# Fitting a minibinder to an HSP20 family protein

How can a small protein grip a surface that mixes clustered negative charge with greasy patches? This site, on an HSP20 family protein from Verrucomicrobiota, combined glutamate-rich strands, exposed backbone and loops bearing proline and methionine. Everything said here about structures and binding came from computation, not measurement.

Target: MTNAIADQLQRLHFASVGMPPAAWHPAVNVYAYADRLEVCVELAGVPKSEIEIEVEARRLSIRGERMAPERGCDRPPCGRLLVMEITDGAFERVLNLPVDVRVENAQATQENGMVWITLPRALA

Starting binder: HLQVVPVGNRALYLEMLRKRIARYRRNIKSYERSIRRVRRQIRSADYGEQEKKVLRKAERHYIQNKATSEFFLNQAIALYERVKRQ

Predicted starting complex, target first:
């Protein structure tokens, strides 16, 4: 980890002109193995068509948008909103990686609302 | 299977940016519709004051989400044009 990751996220934030807050900041775990990193991003309810994953040798970016969970109102009467607590909106996570990764071999899957990104380490 | 885009692959990166721009435009329109709907509900006599309090929270939320998506859209357009010129 991870001071470099925090510093890069802060730098990205300050580079944004008019810096609107991201509506949502998805939680992330990073796991290090001898031969790879595995990154898990909590993205429940985000369709894969709304998820973008970019990779560089030392950087991983995950972007997308979670729209408010609404069932349409094709036929009134519509449901009445009484409590609104689920986070939604555009999101972005930019992670600086602690090791070089092989970008061409990066893979990602989605399971049970979690996005798993596998980043094989570059050989030293 | 989710697509992972290497930043160095120019063609894939530009395609991802085009899709990002289209997605933000679509989602901004969706927020605009939600804002209009909630404003109508706030003006309606059919809703009580506690319900209108929740609706005003929802209105502020959609306005903020629209602004956030507009910011990212503008960034994506600028980035797309920069990469395309390279």
């Amino acid at each position: 980890m991870t001071n470099a990751i925090a510093d890069q996220l802060q730098r990205l934030h300050f580079a944004s002109v008019g810096m609107p807050p991201a509506a949502w900041h998805p939680a992330v775990n990073v796991y290090a193995y001898a031969d790879r990193l595995e990154v898990c991003v909590e993205l429940a309810g985000v369709p894969k068509s709304e998820i973008e994953i970019e990779v560089e040798a030392r950087r991983l970016s995950i972007r997308g948008e979670r729209m408010a969970p609404e069932r349409g109102c094709d036929r009134p009467p519509c449901g009445r909103l009484l409590v609104m607590e689920i986070t939604d909106g555009a999101f972005e996570r930019v992670l600086n990686l602690p090791v070089d990764v092989r970008v061409e071999n990066a893979q990602a899957t989605q399971e049970n609302g979690m996005v798993w990104i596998t980043l094989p380490r570059a050989l030293a | 299977h989710l697509q992972v885009v290497p930043v160095g692959n120019r063609a894939l990166y530009l395609e991802m940016l085009r899709k990002r721009i289209a997605r933000y435009r679509r989602n901004i329109k969706s927020y605009e519709r939600s804002i209009r709907r909630v404003r109508r509900q706030i003006r309606s006599a059919d809703y009580g004051e506690q319900e209108k309090k929740v609706l005003r929270k929802a209105e502020r939320h959609y306005i903020q989400n629209k602004a956030t998506s507009e910011f990212f859209l503008n960034q994506a357009i600028a980035l797309y044009e920069r990469v395309k010129r390279q």

The 86-residue binder laid its N-terminal segment along a target strand and set two helices against the neighboring surface. Each variant carried substitutions in the binder and was compared with the working design, the best one so far.

## p.Asn9Asp and p.Ala11Lys

Introducing p.Asn9Asp and p.Ala11Lys gave steady predicted binding. Neither position, in the N-terminal segment and first helix respectively, held a lasting target contact before or after, so the new charges had no partners. Neither was kept.

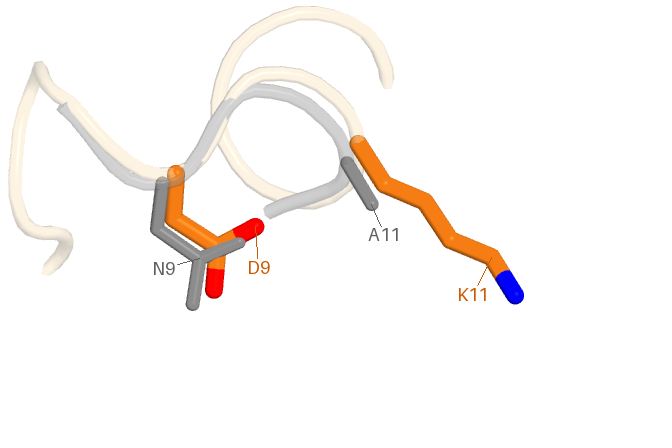
Positions of p.Asn9Asp and p.Ala11Lys, with old side chains gray and new ones orange; target residues, blue in close-ups, are too distant to appear. In every panel, a dashed line is a polar contact in that particular model; the text follows the consensus of the predictions, so the two can differ.

## p.Arg20Phe and p.Tyr24Asn

Modeling suggested that p.Arg20Phe with p.Tyr24Asn greatly loosened binding, though it yielded no reliable pose. In the first helix, Arg20 had formed salt bridges with target Glu52 and Glu54, while Tyr24 only grazed the target. Losing the charge was a plausible but unisolated cause. Both were dropped.

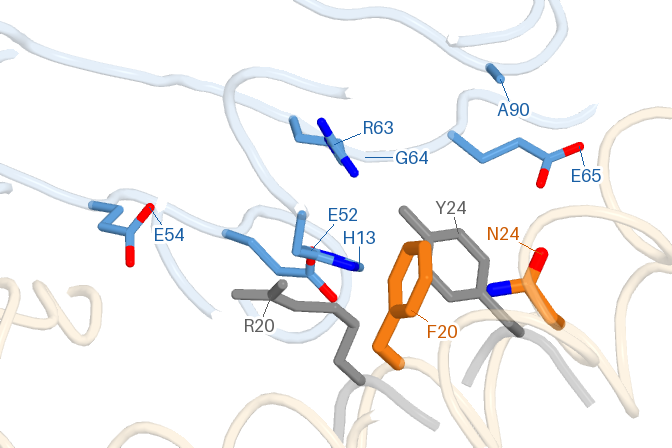
p.Arg20Phe and p.Tyr24Asn with target Glu52, Glu54, Arg63 and Glu65.

## p.Val7Asn and p.Tyr47Gln

With p.Val7Asn and p.Tyr47Gln, binding would probably have been compromised. Asn7 preserved the backbone pairing with target Val55 and added a hydrogen bond to target Glu56. Between the helices, however, Gln47 lost tyrosine's packing against target Arg80, which may have outweighed that gain. The pair was discarded.

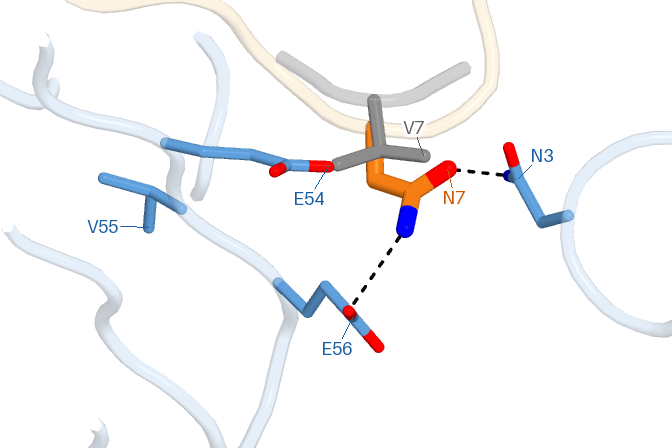
p.Val7Asn beside target Glu54, Val55 and Glu56.

## p.Ala67Glu

For p.Ala67Glu, expected binding was on par with the working design's. Neither side chain at this second-helix position consistently reached the target, and alanine stayed.

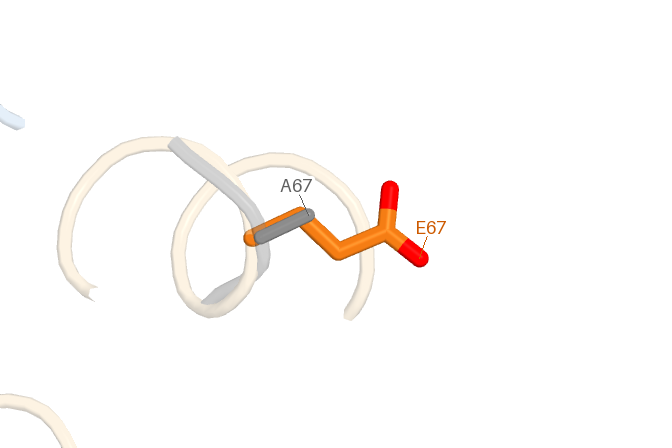
p.Ala67Glu, with no target residue near enough to draw.

## p.Thr68Leu

Introducing p.Thr68Leu produced tighter predicted binding. In the second helix, Thr68 had hydrogen-bonded to the backbone of target Pro21. Leucine instead nestled among target Met19, Pro20, Ala22 and Ala90, suggesting that covering this nonpolar patch was worth more than the bond. This became the working design.

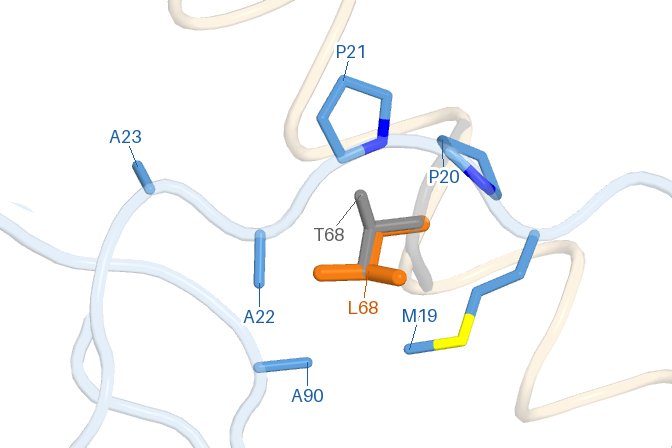
p.Thr68Leu among target Met19, Pro20, Pro21, Ala22 and Ala90.

## p.Lys19Arg

The modeled complex indicated that p.Lys19Arg left binding essentially unchanged. Neither cation found a stable target partner from this first-helix position, so lysine remained.

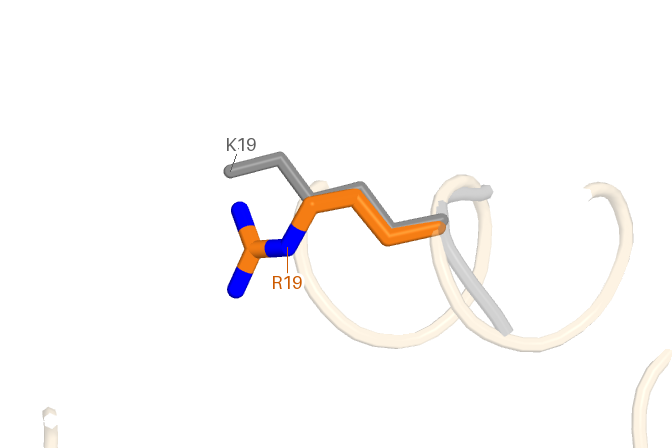
p.Lys19Arg, with no target residue in drawing range.

## p.Arg20His

Had p.Arg20His been made, binding would probably have been severely compromised. Histidine hydrogen-bonded to target Glu52, but the salt bridges to that residue and target Glu54 vanished, and the pose shifted. As with phenylalanine, a shorter, largely neutral ring apparently could not replace arginine's reach and charge. Arg20 stayed.

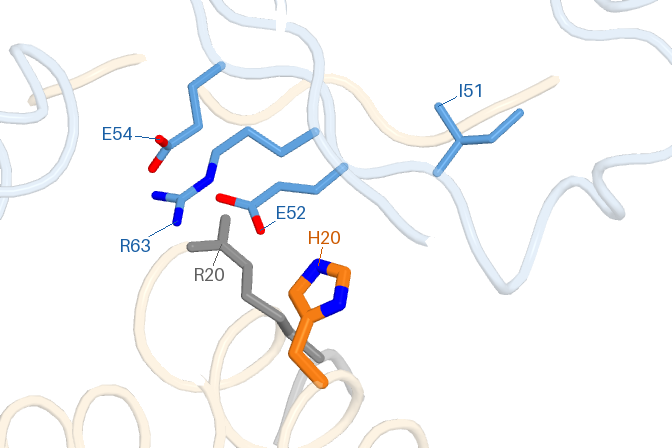
p.Arg20His facing target Glu52, Glu54 and Arg63.

## p.Leu2Lys

For p.Leu2Lys, expected binding was far weaker than the working design's. Leu2 had packed against target Lys48, Ile53, Ala108 and Val115 and paired its backbone with that alanine. Lysine held none of this, and binder Gln3 moved in against target Lys48 and Ile53. The mostly hydrophobic groove seemed to exclude a charge, and leucine was retained.

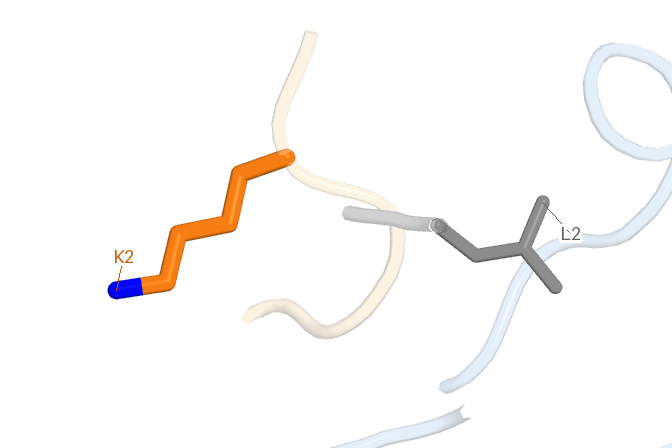
p.Leu2Lys, with the old binder superimposed on the new pose and no target residue close enough to show.

## p.Glu51Tyr and p.Phe71Ala

Introducing p.Glu51Tyr and p.Phe71Ala, both in the second helix, led to looser predicted binding. Tyr51 traded a salt bridge with target Arg80 for packing against it and target Leu82. Phe71 had covered target Gly18, Met19 and Pro20, whereas alanine reached only the proline. Either loss could have mattered, and neither substitution was kept.

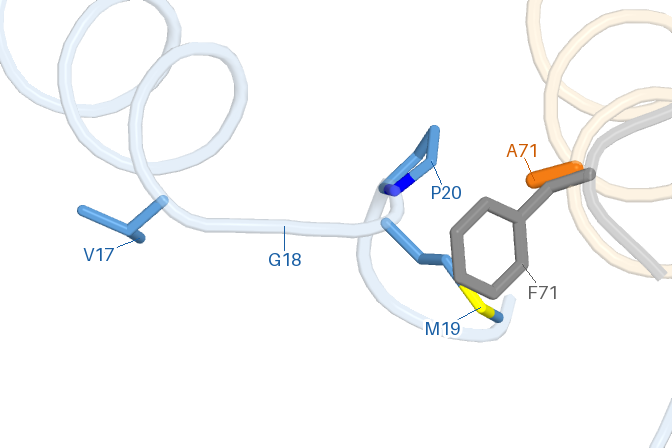
p.Phe71Ala beside target Gly18, Met19 and Pro20.

## p.Ala58Lys and p.Gln75Arg

Modeling suggested that p.Ala58Lys with p.Gln75Arg tightened binding. Lys58 preserved alanine's contact with target Met84, added packing on target Leu81 and formed a salt bridge with target Glu70. Further along the second helix, Arg75 bridged to target Glu92 despite nearby target Arg63, where glutamine had no steady partner. Both cations plausibly suited the acidic surface, though their contributions were not separated. Both were carried forward.

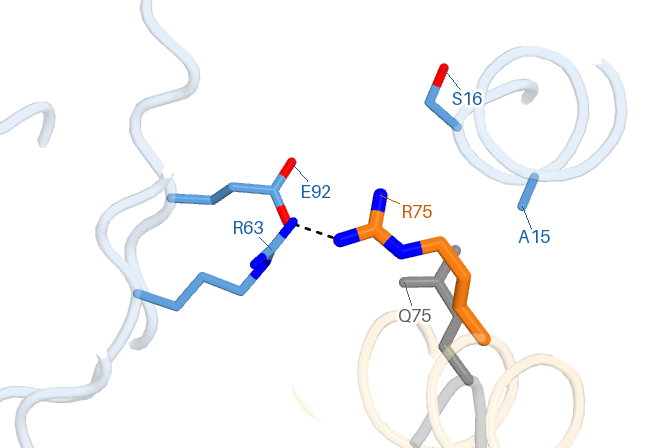
p.Gln75Arg near target Arg63 and Glu92.

## p.Tyr13His and p.Leu68Thr

With p.Tyr13His and p.Leu68Thr, binding would likely have suffered. In the first helix, His13 hydrogen-bonded to target Glu54, which tyrosine had only brushed. Thr68 touched target Pro20 and Ala23 but gave up target Met19, Ala22 and Ala90. That fitted the earlier preference for leucine, although histidine's share was unknown. Both were set aside.

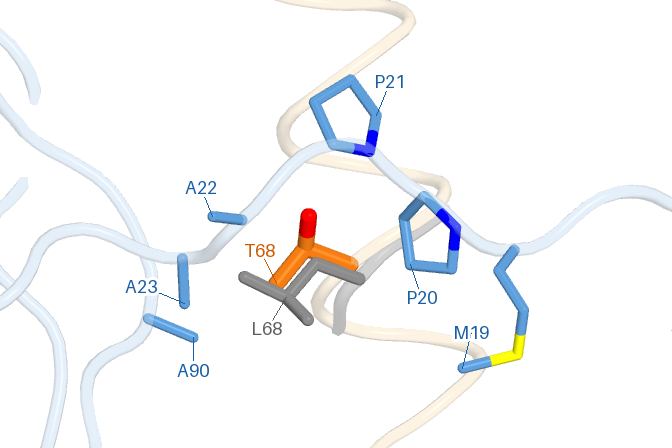
p.Leu68Thr with target Met19, Pro20, Ala22, Ala23 and Ala90.

## p.Val38Ala and p.Ser69Asn

For p.Val38Ala with p.Ser69Asn, expected binding was stronger than the working design's. The contacts did not explain why. Position 38, in the first helix, stayed clear of the target, and Asn69, in the second, hydrogen-bonded to target Glu65 as serine had. Elsewhere, binder Leu2 gained packing on target Thr109 and Gln110, while binder Arg23 lost its bridge to target Glu50. Both substitutions joined the working design.

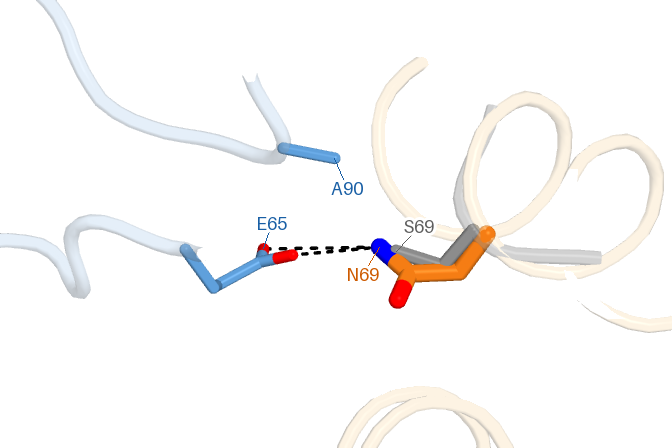
p.Ser69Asn beside target Glu65 and Ala90.

## p.His1Ser and p.Lys19Arg

Introducing p.His1Ser with p.Lys19Arg left predicted binding steady. Ser1 gave up histidine's packing on target Thr109, and position 19 merely skimmed target Glu52 with either residue. Binder Leu2 also lost its recently gained contacts, so these looked peripheral. The working design stood.

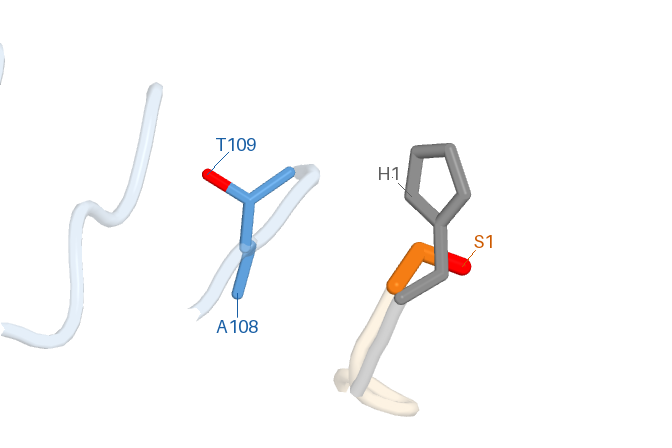
p.His1Ser near target Ala108 and Thr109.

## p.Val4Tyr and p.Val54Ile

The modeled complex suggested that p.Val4Tyr with p.Val54Ile sharply loosened binding. In the second helix, Ile54 packed on target Leu81 and Leu82 as valine had. Tyr4 hydrogen-bonded to the backbone of target Val103 but lost valine's packing on target Val55, Gln107 and Ala108, and binder Val5 no longer paired with target Ile53. The ring probably fitted the groove poorly. Both were dropped.

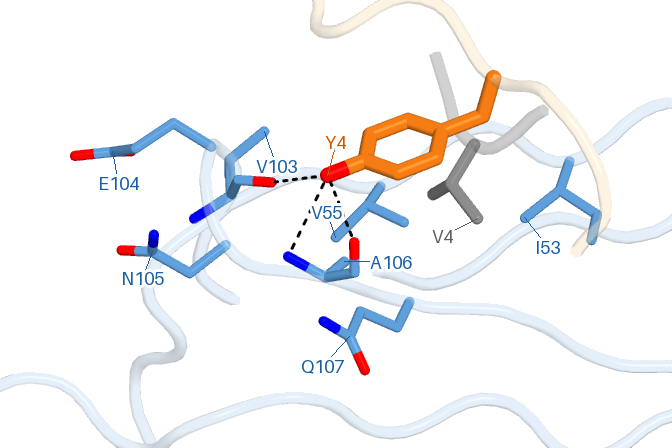
p.Val4Tyr among target Ile53, Val55, Val103 and Ala106.

## p.Val4Thr and p.Leu68Phe

Had p.Val4Thr and p.Leu68Phe been made, binding would probably have been badly impaired. Phe68 kept leucine's target partners, Pro20, Ala22 and Ala90. Thr4 hydrogen-bonded to the backbone of target Ala106 but shed the same packing as Tyr4. Since threonine is about valine's size, polarity may have mattered too, though a cost from Phe68 could not be excluded. Neither was kept.

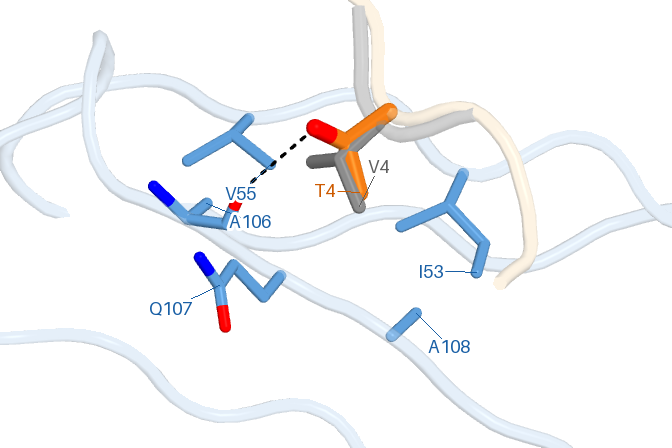
p.Val4Thr among target Ile53, Val55, Ala106 and Ala108.

## p.Gln64Arg

For p.Gln64Arg, expected binding matched the working design's. Glutamine had no lasting contact from this second-helix position, and arginine only grazed target Pro21, forming no salt bridge. Glutamine stayed.

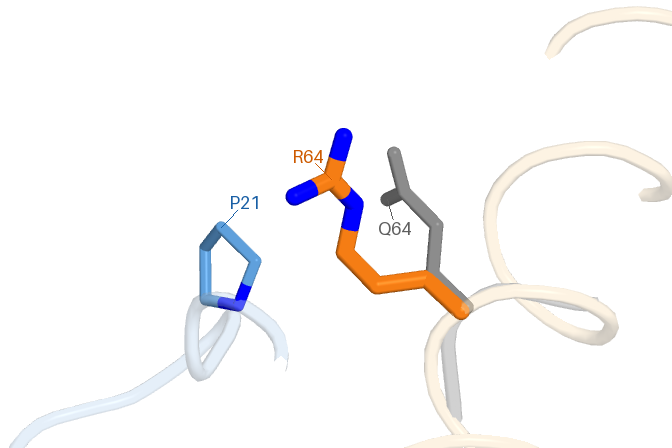
p.Gln64Arg near target Pro21.

## p.Tyr47Leu and p.Phe71Val

Introducing p.Tyr47Leu and p.Phe71Val gave looser predicted binding. Leu47 lost hold of target Arg80, as did the backbone of binder Asp46, and Val71 fell away from target Gly18, Met19 and Pro20. The smaller side chains seemed unable to replace the rings, though neither was tested alone. Both were discarded.

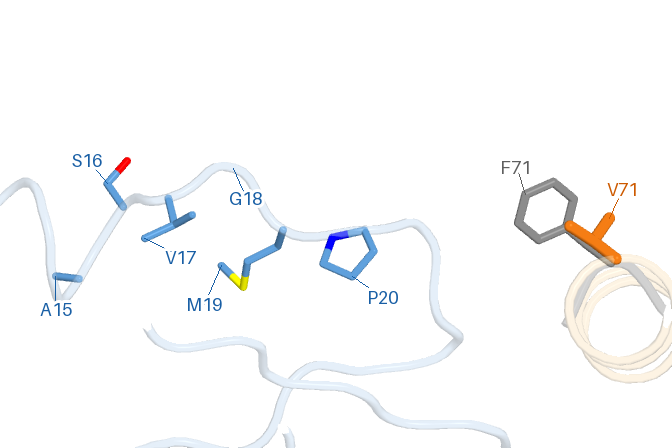
p.Phe71Val beside target Gly18, Met19 and Pro20.

## The resulting design

The best design combined p.Val38Ala, p.Ala58Lys, p.Thr68Leu, p.Ser69Asn and p.Gln75Arg. It was predicted to bind far better than the starting binder, with a confidently modeled interface.

Final binder: HLQVVPVGNRALYLEMLRKRIARYRRNIKSYERSIRRARRQIRSADYGEQEKKVLRKKERHYIQNKALNEFFLNRAIALYERVKRQ

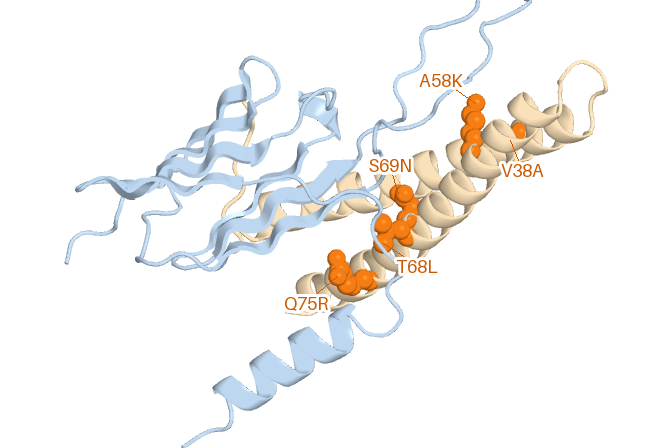
The final complex, with the target pale blue, the binder pale orange and side chains differing from the start as orange spheres.

## What this target wants

The predictions favored a binder strand paired with target Ile53 and Val55, with aliphatic Leu2 and Val4 filling the adjacent groove. Over the target loop around Pro20, they favored hydrophobic cover from binder Leu68 and Phe71. They also favored long cations placed at particular target glutamates: binder Arg20 at Glu52 and Glu54 and, tested only together, binder Lys58 at Glu70 and Arg75 at Glu92. Binder Tyr47 and Glu51 appeared worth preserving against target Arg80, though that evidence also came from paired substitutions.

The predictions argued against charged, polar or bulky residues in the groove, removing the charge at binder position 20, and shrinking the aromatics at 47 and 71. New hydrogen bonds did not rescue variants that lost packing or salt bridges, and charges without a target partner brought no predicted gain.